# Substitutions in an antibody Fv modelled against D,D-heptose 1,7-bisphosphate phosphatase

The site on this Bacteroidota D,D-heptose 1,7-bisphosphate phosphatase posed a problem of mixed chemistry. Charged side chains lay among exposed nonpolar ones across a helix, a loop and a strand, so an antibody had to cover the nonpolar surface without stranding the polar groups beside it. All structures and effects described here came from computational prediction, and none was measured.

Target sequence: MRPVLFIDRDGVVLQEPPTDFQIDSISKTSFVKGSISALAQIASSFDYYKVMVTNQDGLGTDSYPEETFFPFHNLMLRTLEGEGFVFDEMIIDRTFASENQPTRKPGTALLQHFFNTAQFDLTRSFVIGDRWSDIQLAKNLGCKAI

Starting Fv: VH: DVQLQESGPGLVKPSQSLSLTCSVTGYSINRYDTWNWIRQFPGNKLEWMGYIYGSTSTGYNPSLKNRVSITRDTSKNQFFLKLNSVTAEDTARYYCTRHEYNDRYWGQGTLVTVSA VL: DIVMTQSQKFMSTSVGDRVSITCKASQNIKGFLAWYQQKPGQSPKLLIYSASNRHTGVPDRFTGSGSGTDFTLTINNMKSEDLADYFCQQGLSLPYTFGAGTKLELK

Folding the sequences together gives this model.
Amino acid sequence: MRPVLFIDRDGVVLQEPPTDFQIDSISKTSFVKGSISALAQIASSFDYYKVMVTNQDGLGTDSYPEETFFPFHNLMLRTLEGEGFVFDEMIIDRTFASENQPTRKPGTALLQHFFNTAQFDLTRSFVIGDRWSDIQLAKNLGCKAI
Amino acid sequence: DVQLQESGPGLVKPSQSLSLTCSVTGYSINRYDTWNWIRQFPGNKLEWMGYIYGSTSTGYNPSLKNRVSITRDTSKNQFFLKLNSVTAEDTARYYCTRHEYNDRYWGQGTLVTVSA
Amino acid sequence: DIVMTQSQKFMSTSVGDRVSITCKASQNIKGFLAWYQQKPGQSPKLLIYSASNRHTGVPDRFTGSGSGTDFTLTINNMKSEDLADYFCQQGLSLPYTFGAGTKLELK
């Protein structure tokens, strides 16, 4: 059984934009200091199943067009891949917080395949995030928070 | 070079499910693109049906919500369309496509007729 | 849904002509517009993305222009291989939607 590493994107891998929390152009963000090297070290040193879990409010609506999201998001992924880090899964919720959907962190509706399985050991797993929702997600999954 | 090819039954009876496979060569579907289904009706009207991104991130056309699902199998380098409860109005040429920022890769399309 | 209208279903033209195909969006889509070419028996091929950027390998006689709601694909010095159906598509918001197409025909 493999431990899982659940990693938030914004505030963990990429710096959050200060105004609208959308990373929809290259000019709005950079990598969090040390994130590339830390993730590369994790991939080289441990055998985690690596999962991105991110809330991207309104993705695919006129307020957050996908054509503004994917270019930088995919550049981030290719940059990490070039340093030896690959996400095994990417869990993206696109609902607005006001919709109160169980698919949005700290809800686990998109993460049910990690429960009650021989593939994954949540007791040895971690959530890496910078917000209360990531701490609560770790509690809801039955794993630790960082 | 990237090539996409659709396969599946050309004839489906009303109320049944339509199932199509897209086989991809020259590129891994485990990469960071959207893998889409688009259909073209008689009379040339095009309709985006949905995509899969990564293992479980999907976006669907709301007009097809609850009837459509898109899945993938990275070990076979294939992704799939399932459309439930079909009617004659679902008769179309079905394309699978790979969408990368400023690139679009299309299969040849496969004709699916829904008829009793 | 954002409705994309191509009011010209057919256009008669001659080799060497300058041809303009129009596309109107039902709401402001900024510059999130693509143009596709489809020849008989073939799948659509991307010509223009982001309203005005030519896709790799597209001849410079194809130009895209416009923003907001009104968009134009222009073919300068039309050639026989340009006889095809042309579709616009908005990429601003889901569901992505297409125009009904414009068919170029010889006079």

Numbering is sequential along each chain and follows no antibody scheme. Antibody residues are marked HC (heavy chain) or LC (light chain), and unmarked residues belong to the target. Each mutant was built on and compared with the parent, the best design up to that point.

## 1. LC F32W + LC L94G

LC F32W + LC L94G seemed to hurt predicted binding severely. In the parent, LC F32 of CDR-L1 lay against P65, E67 and T68 at the start of the target helix. LC L94 of CDR-L3 packed against G60 and E66 and formed a main-chain hydrogen bond with G60. The mutant could not be placed reliably on the target. Tryptophan may have been too bulky, or glycine may have cost packing and loosened the loop. The starting design remained the parent.

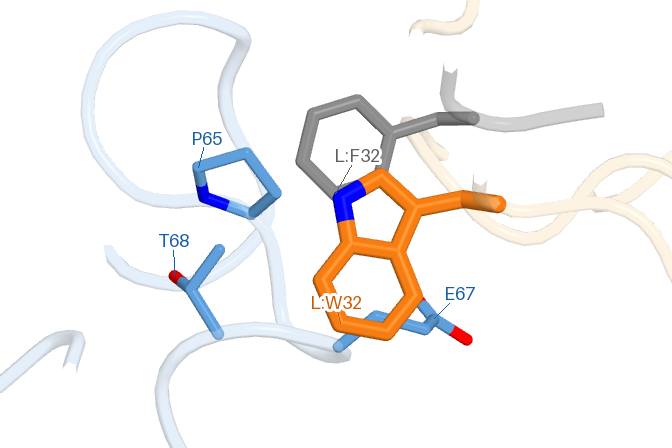
LC F32W beside target P65, E67 and T68, with the old side chain in gray, the new one in orange and target residues in blue. Each close-up shows one of several predicted models, with close polar atoms joined by dashes; only those that persist from model to model count as bonds in the text.

## 2. HC S57R + LC L94I

With HC S57R + LC L94I applied, contact with the target was expected to weaken sharply. HC S57 of CDR-H2 had only grazed M90, I92 and R94, and an arginine there could have brought crowding and a like charge near R94. Isoleucine kept LC position 94 nonpolar but moved the branch next to the backbone that bonded to G60. No dependable complex emerged to test either explanation, and the pair was dropped.

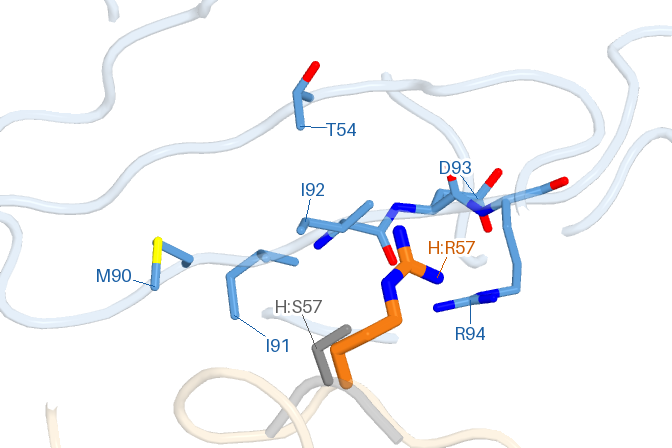
HC S57R, overlaid on the parent's pose, near target M90, I92 and R94.

## 3. HC Y53L + HC E100Q

The binding prediction for HC Y53L + HC E100Q was a large loss. HC Y53 of CDR-H2 had packed against F70, H73, M90 and I92 while hydrogen bonding to H73 and N74. Leucine offered neither its flat ring nor its hydroxyl. HC E100 of CDR-H3 had been at the edge of contact with R78, and glutamine removed the complementary charge. The mutant's placement was uncertain, and neither substitution was kept.

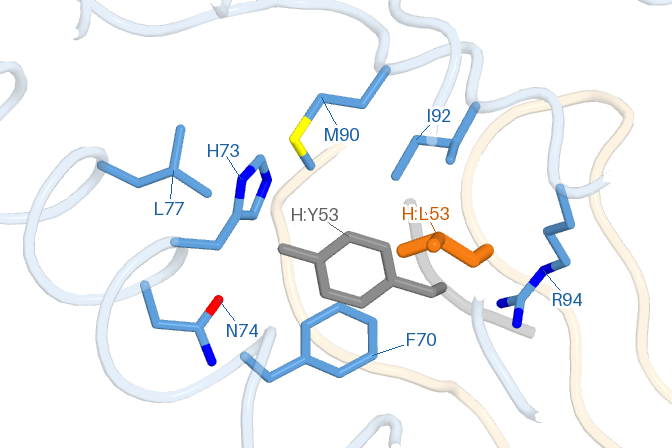
HC Y53L among target F70, H73, N74, M90 and I92.

## 4. HC Y53R + HC Y101F + LC L94P

Placed in the parent, HC Y53R + HC Y101F + LC L94P shifted modelled binding very unfavorably. Arginine put a charge where HC Y53 had met a largely nonpolar patch. HC Y101 of CDR-H3, which had rested on P71, kept its ring but lost its hydroxyl. Proline removed the amide hydrogen at LC position 94 and constrained the backbone beside G60. Any of these could have contributed to the lack of a credible complex, and the parent stood.

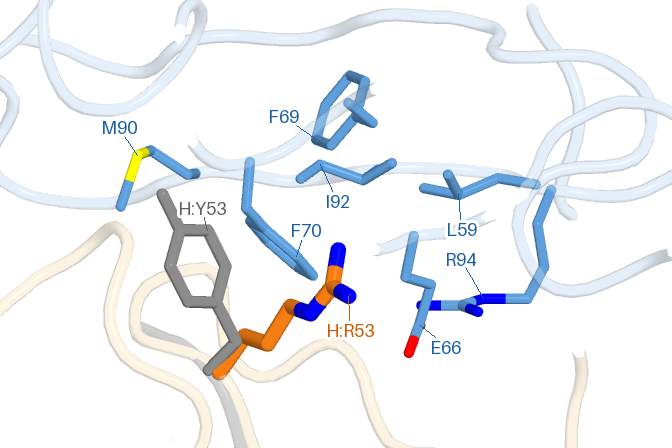
HC Y53R, overlaid on the parent's pose, near target E66, F70, M90, I92 and R94.

## 5. HC Y101F + LC Y96W

The HC Y101F + LC Y96W mutant was predicted to be a far worse binder than the parent. LC Y96 of CDR-L3 had hydrogen bonded to E66, and the larger tryptophan may have been unable to put its donor in the same place. Phenylalanine could in principle still have covered P71, but no reliable model was available to show it. Both substitutions were discarded.

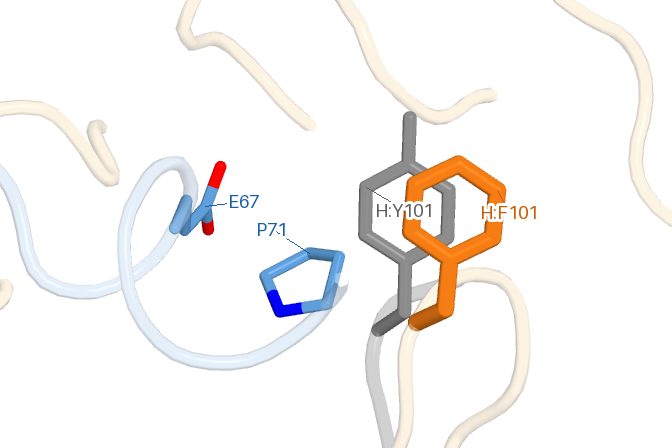
HC Y101F beside target E67 and P71.

## 6. HC G54H + HC S55G + LC K30R

With HC G54H + HC S55G + LC K30R, predicted affinity improved over the parent. HC G54 had scarcely reached M90, whereas histidine packed against it. HC position 55 gave up its contact with E89 on becoming glycine. In CDR-L1, LC K30 had brushed D62, and arginine brushed both D62 and P65. Better coverage of M90, perhaps helped by a more flexible CDR-H2 turn, was a plausible cause, although no substitution was tested alone. This mutant became the parent.

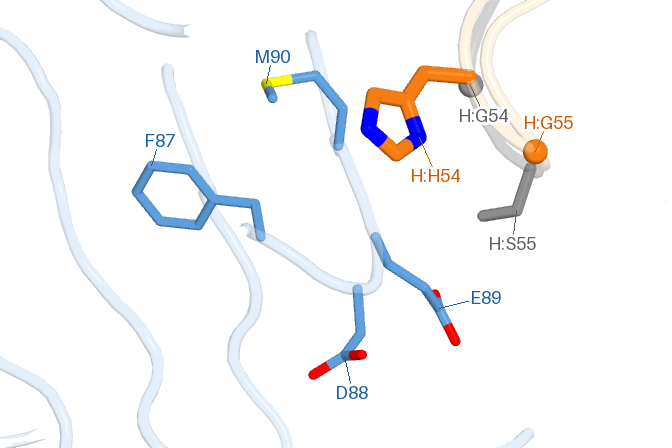
HC G54H + HC S55G next to target F87, D88, E89 and M90.

## 7. HC Y32F + HC D33G

HC Y32F + HC D33G appeared to hurt computed binding. In CDR-H1, phenylalanine preserved the packing of HC Y32 against N74, L77 and R78, but the backbone hydrogen bond to N74 disappeared. HC D33 had formed a salt bridge with R78, while glycine made only a glancing contact with N74. An unfavorable approach of HC R31 to R78 also vanished, but this apparently did not offset the lost polar bonds. The pair was not retained.

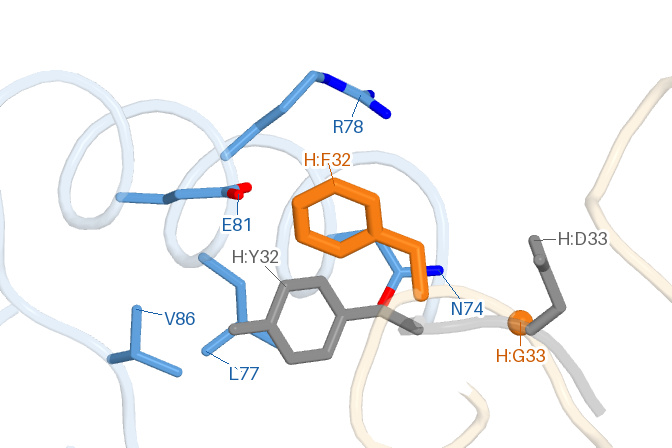
HC Y32F + HC D33G near target N74, L77, R78 and E81.

## 8. HC R31N + LC R30F + LC L94F

When HC R31N + LC R30F + LC L94F was introduced, the modelled interaction weakened greatly. HC R31 of CDR-H1 had formed a salt bridge with E81 while sitting close to the like charge of R78, and asparagine removed the charge behind both effects. Phenylalanine replaced a cation near D62 at LC position 30 and added bulk against G60 and E66 at LC position 94. With no trustworthy pose, the cause stayed unresolved, and the parent was unchanged.

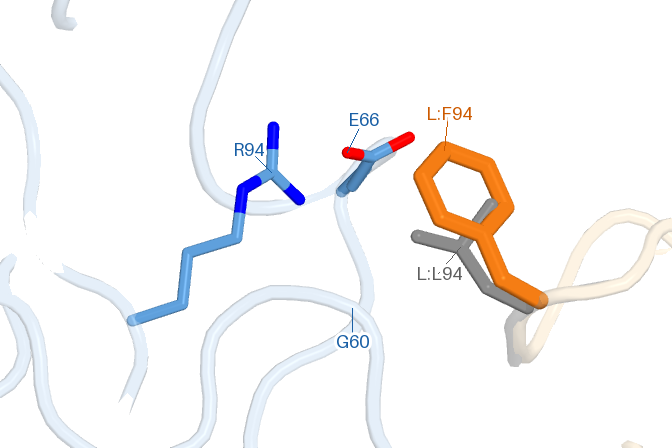
LC L94F, overlaid on the parent's pose, near target G60, E66 and R94.

## 9. HC Y32S + HC Y51K

The predicted result of HC Y32S + HC Y51K was a heavy loss of binding. Serine was probably too small to cover N74, L77 and R78 as HC Y32 had. HC Y51 of CDR-H2 had packed on E66 and hydrogen bonded to both E66 and R94. A hydroxyl can serve such opposite charges together, whereas lysine would attract one and repel the other. The mutant found no convincing placement and was set aside.

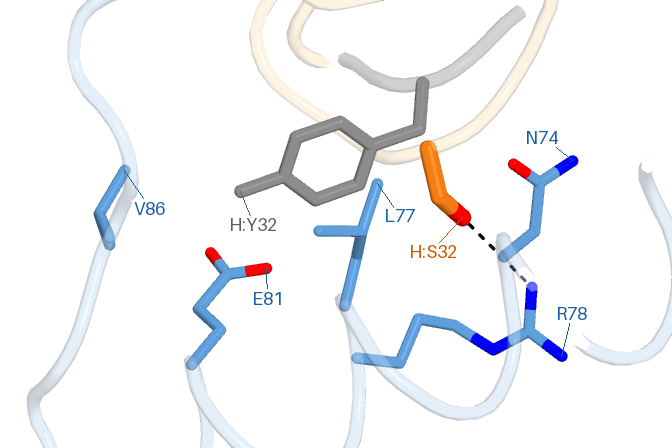
HC Y32S facing target N74, L77, R78 and E81.

## 10. HC E100R

On its own, HC E100R moved predicted binding strongly in the unfavorable direction. In this parent, HC E100 formed a salt bridge with R78, and the arginine made no stable contact with the target. HC R31 no longer approached R78, but that relief did not rescue the mutant. The charge reversal suggested that R78 was better served by an acidic neighbor, and glutamate was kept.

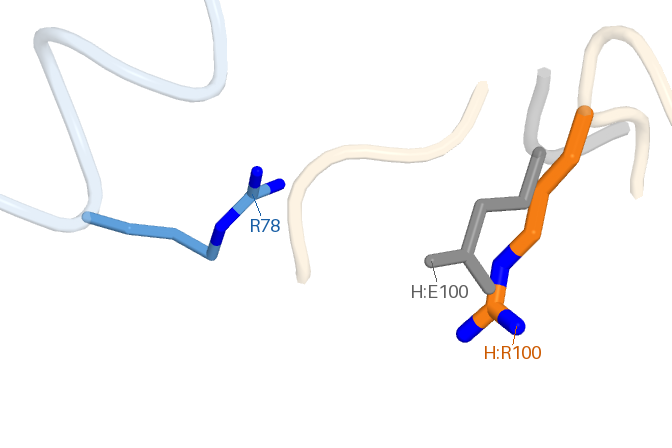
HC E100R and target R78.

## 11. LC F32L + LC S93D + LC Y96F

Against this target, LC F32L + LC S93D + LC Y96F was modelled as a much poorer binder than the parent. Leucine removed the ring lying over P65, E67 and T68. LC S93 of CDR-L3 had packed on T61, and aspartate there may have been repelled by nearby D62. Phenylalanine lacked the hydroxyl through which LC Y96 bonded to E66. No reliable complex was obtained, and none of the three was carried forward.

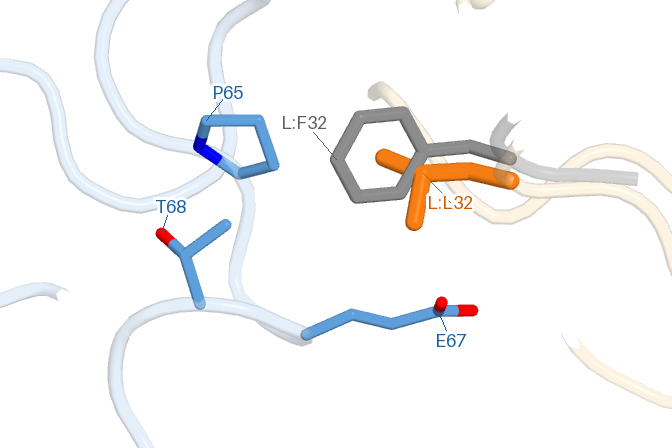
LC F32L, overlaid on the parent's pose, beside target P65, E67 and T68.

## 12. LC S93T

With LC S93T, predicted affinity stayed at about the parent's level. Threonine kept the packing on T61 and extended it to D62, and LC R30 gained a salt bridge with D62 and a hydrogen bond to its backbone. The extra methyl group was evidently tolerated, but the contacts did not explain why these additions brought no benefit. Serine was retained.

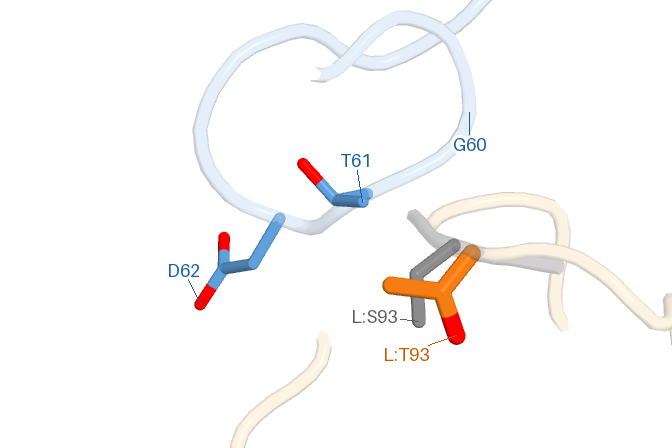
LC S93T along target G60, T61 and D62.

## 13. HC G59I + LC L92I

HC G59I + LC L92I seemed to help binding in the prediction. HC G59 of CDR-H2 had made no lasting contact, whereas isoleucine packed against R94, whose side chain offers a nonpolar stem. LC I92 of CDR-L3 packed on D62 and P65, as leucine had. LC R30 gained a hydrogen bond to the D62 backbone, but that bond had also appeared in mutant 12 without a net gain. The R94 packing was therefore an attractive explanation, though it was not isolated. Both substitutions entered the parent.

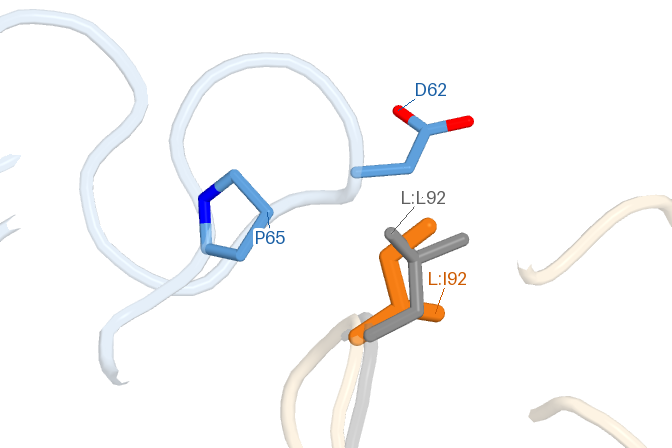
LC L92I against target D62 and P65.

## 14. HC Y53R + LC R30V + LC Y96Q

Once HC Y53R + LC R30V + LC Y96Q was applied, contact with the target was predicted to deteriorate markedly. Arginine again replaced HC Y53, which in this parent packed on F70 and H73 and bonded to N74. Valine had no side-chain donor to replace the bond from LC R30 to the D62 backbone. Glutamine could donate a hydrogen bond, but may have been too short to reach E66 from LC position 96. The pose was too uncertain to separate these effects, and the mutant was dropped.

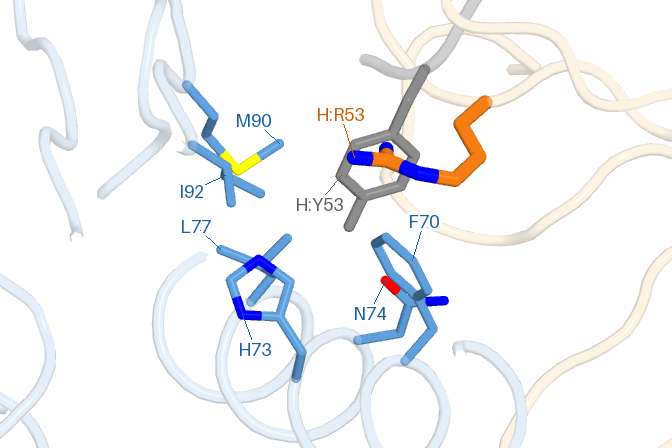
HC Y53R among target F70, H73, N74, L77 and M90.

## 15. HC T56N

The binding prediction for HC T56N was a gain. HC T56 of CDR-H2 had only skimmed E89, and asparagine made no persistent contact itself. Elsewhere, HC G55 formed a main-chain hydrogen bond with M90 in the target strand, and HC Y51 gained packing on F70. Asparagine adopts turn conformations more readily than β-branched threonine, so it may have let the loop settle against the strand. The substitution was kept.

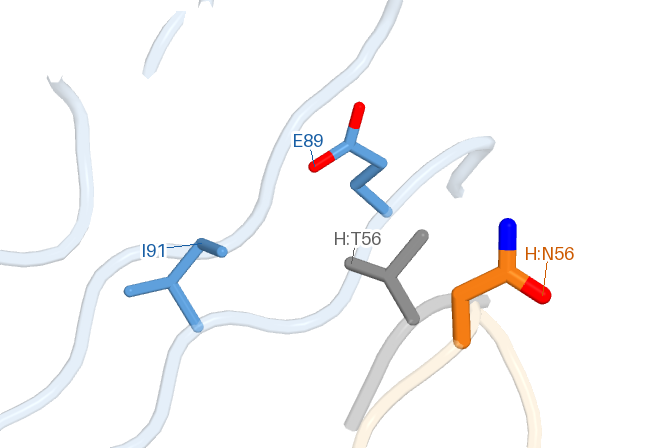
HC T56N near target E89 and I91.

## The final design and what the site favored

Mutant 15 was the best design overall, with a confidently modelled interface and far better predicted binding than the start. It carried HC G54H + HC S55G + HC T56N + HC G59I + LC K30R + LC L92I.

Final Fv: VH: DVQLQESGPGLVKPSQSLSLTCSVTGYSINRYDTWNWIRQFPGNKLEWMGYIYHGNSTIYNPSLKNRVSITRDTSKNQFFLKLNSVTAEDTARYYCTRHEYNDRYWGQGTLVTVSA VL: DIVMTQSQKFMSTSVGDRVSITCKASQNIRGFLAWYQQKPGQSPKLLIYSASNRHTGVPDRFTGSGSGTDFTLTINNMKSEDLADYFCQQGISLPYTFGAGTKLELK

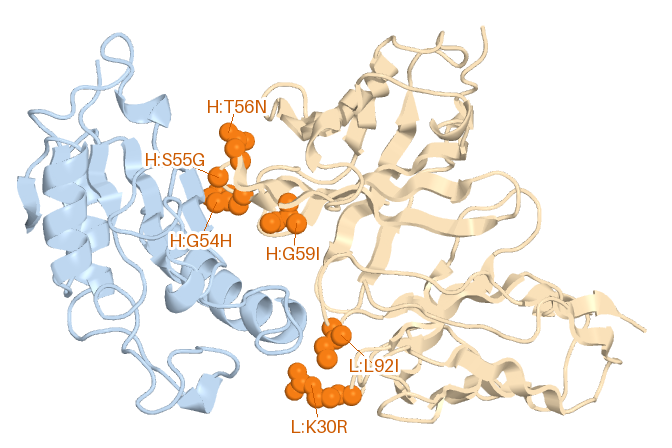
The whole final complex, with the target in pale blue, the Fv in pale orange and side chains that differ from the start as orange spheres.

The predictions favored keeping aromatic side chains along the target helix. HC Y32 covered N74, L77, R78 and E81, HC Y53 covered F70 and H73 and bonded to N74, HC Y101 lay on P71, and LC F32 spanned P65 to T68. E66 received hydrogen bonds from HC Y51 and LC Y96. Along the G60–D62 loop, the favored set was leucine at LC 94, serine or threonine at LC 93, an aliphatic residue at LC 92 and arginine at LC 30.

Every predicted gain included a change in CDR-H2, beside the target strand. The favored loop had HC H54 bonding to the F87 backbone, HC G55 pairing with M90, a turn-compatible asparagine at HC 56, a small HC S57 against M90 and a nonpolar HC I59 on R94.

The predictions argued most directly against a positive charge at HC 100. The preference for acidic residues near R78 was less certain, since the salt bridges from HC D33 and HC E100 were not among the final contacts. Replacing HC Y32, HC Y51, HC Y53, HC Y101, LC F32, LC L94 or LC Y96 always accompanied a predicted loss, but only in combined mutants, so these residues were best left alone without any one being shown to be indispensable.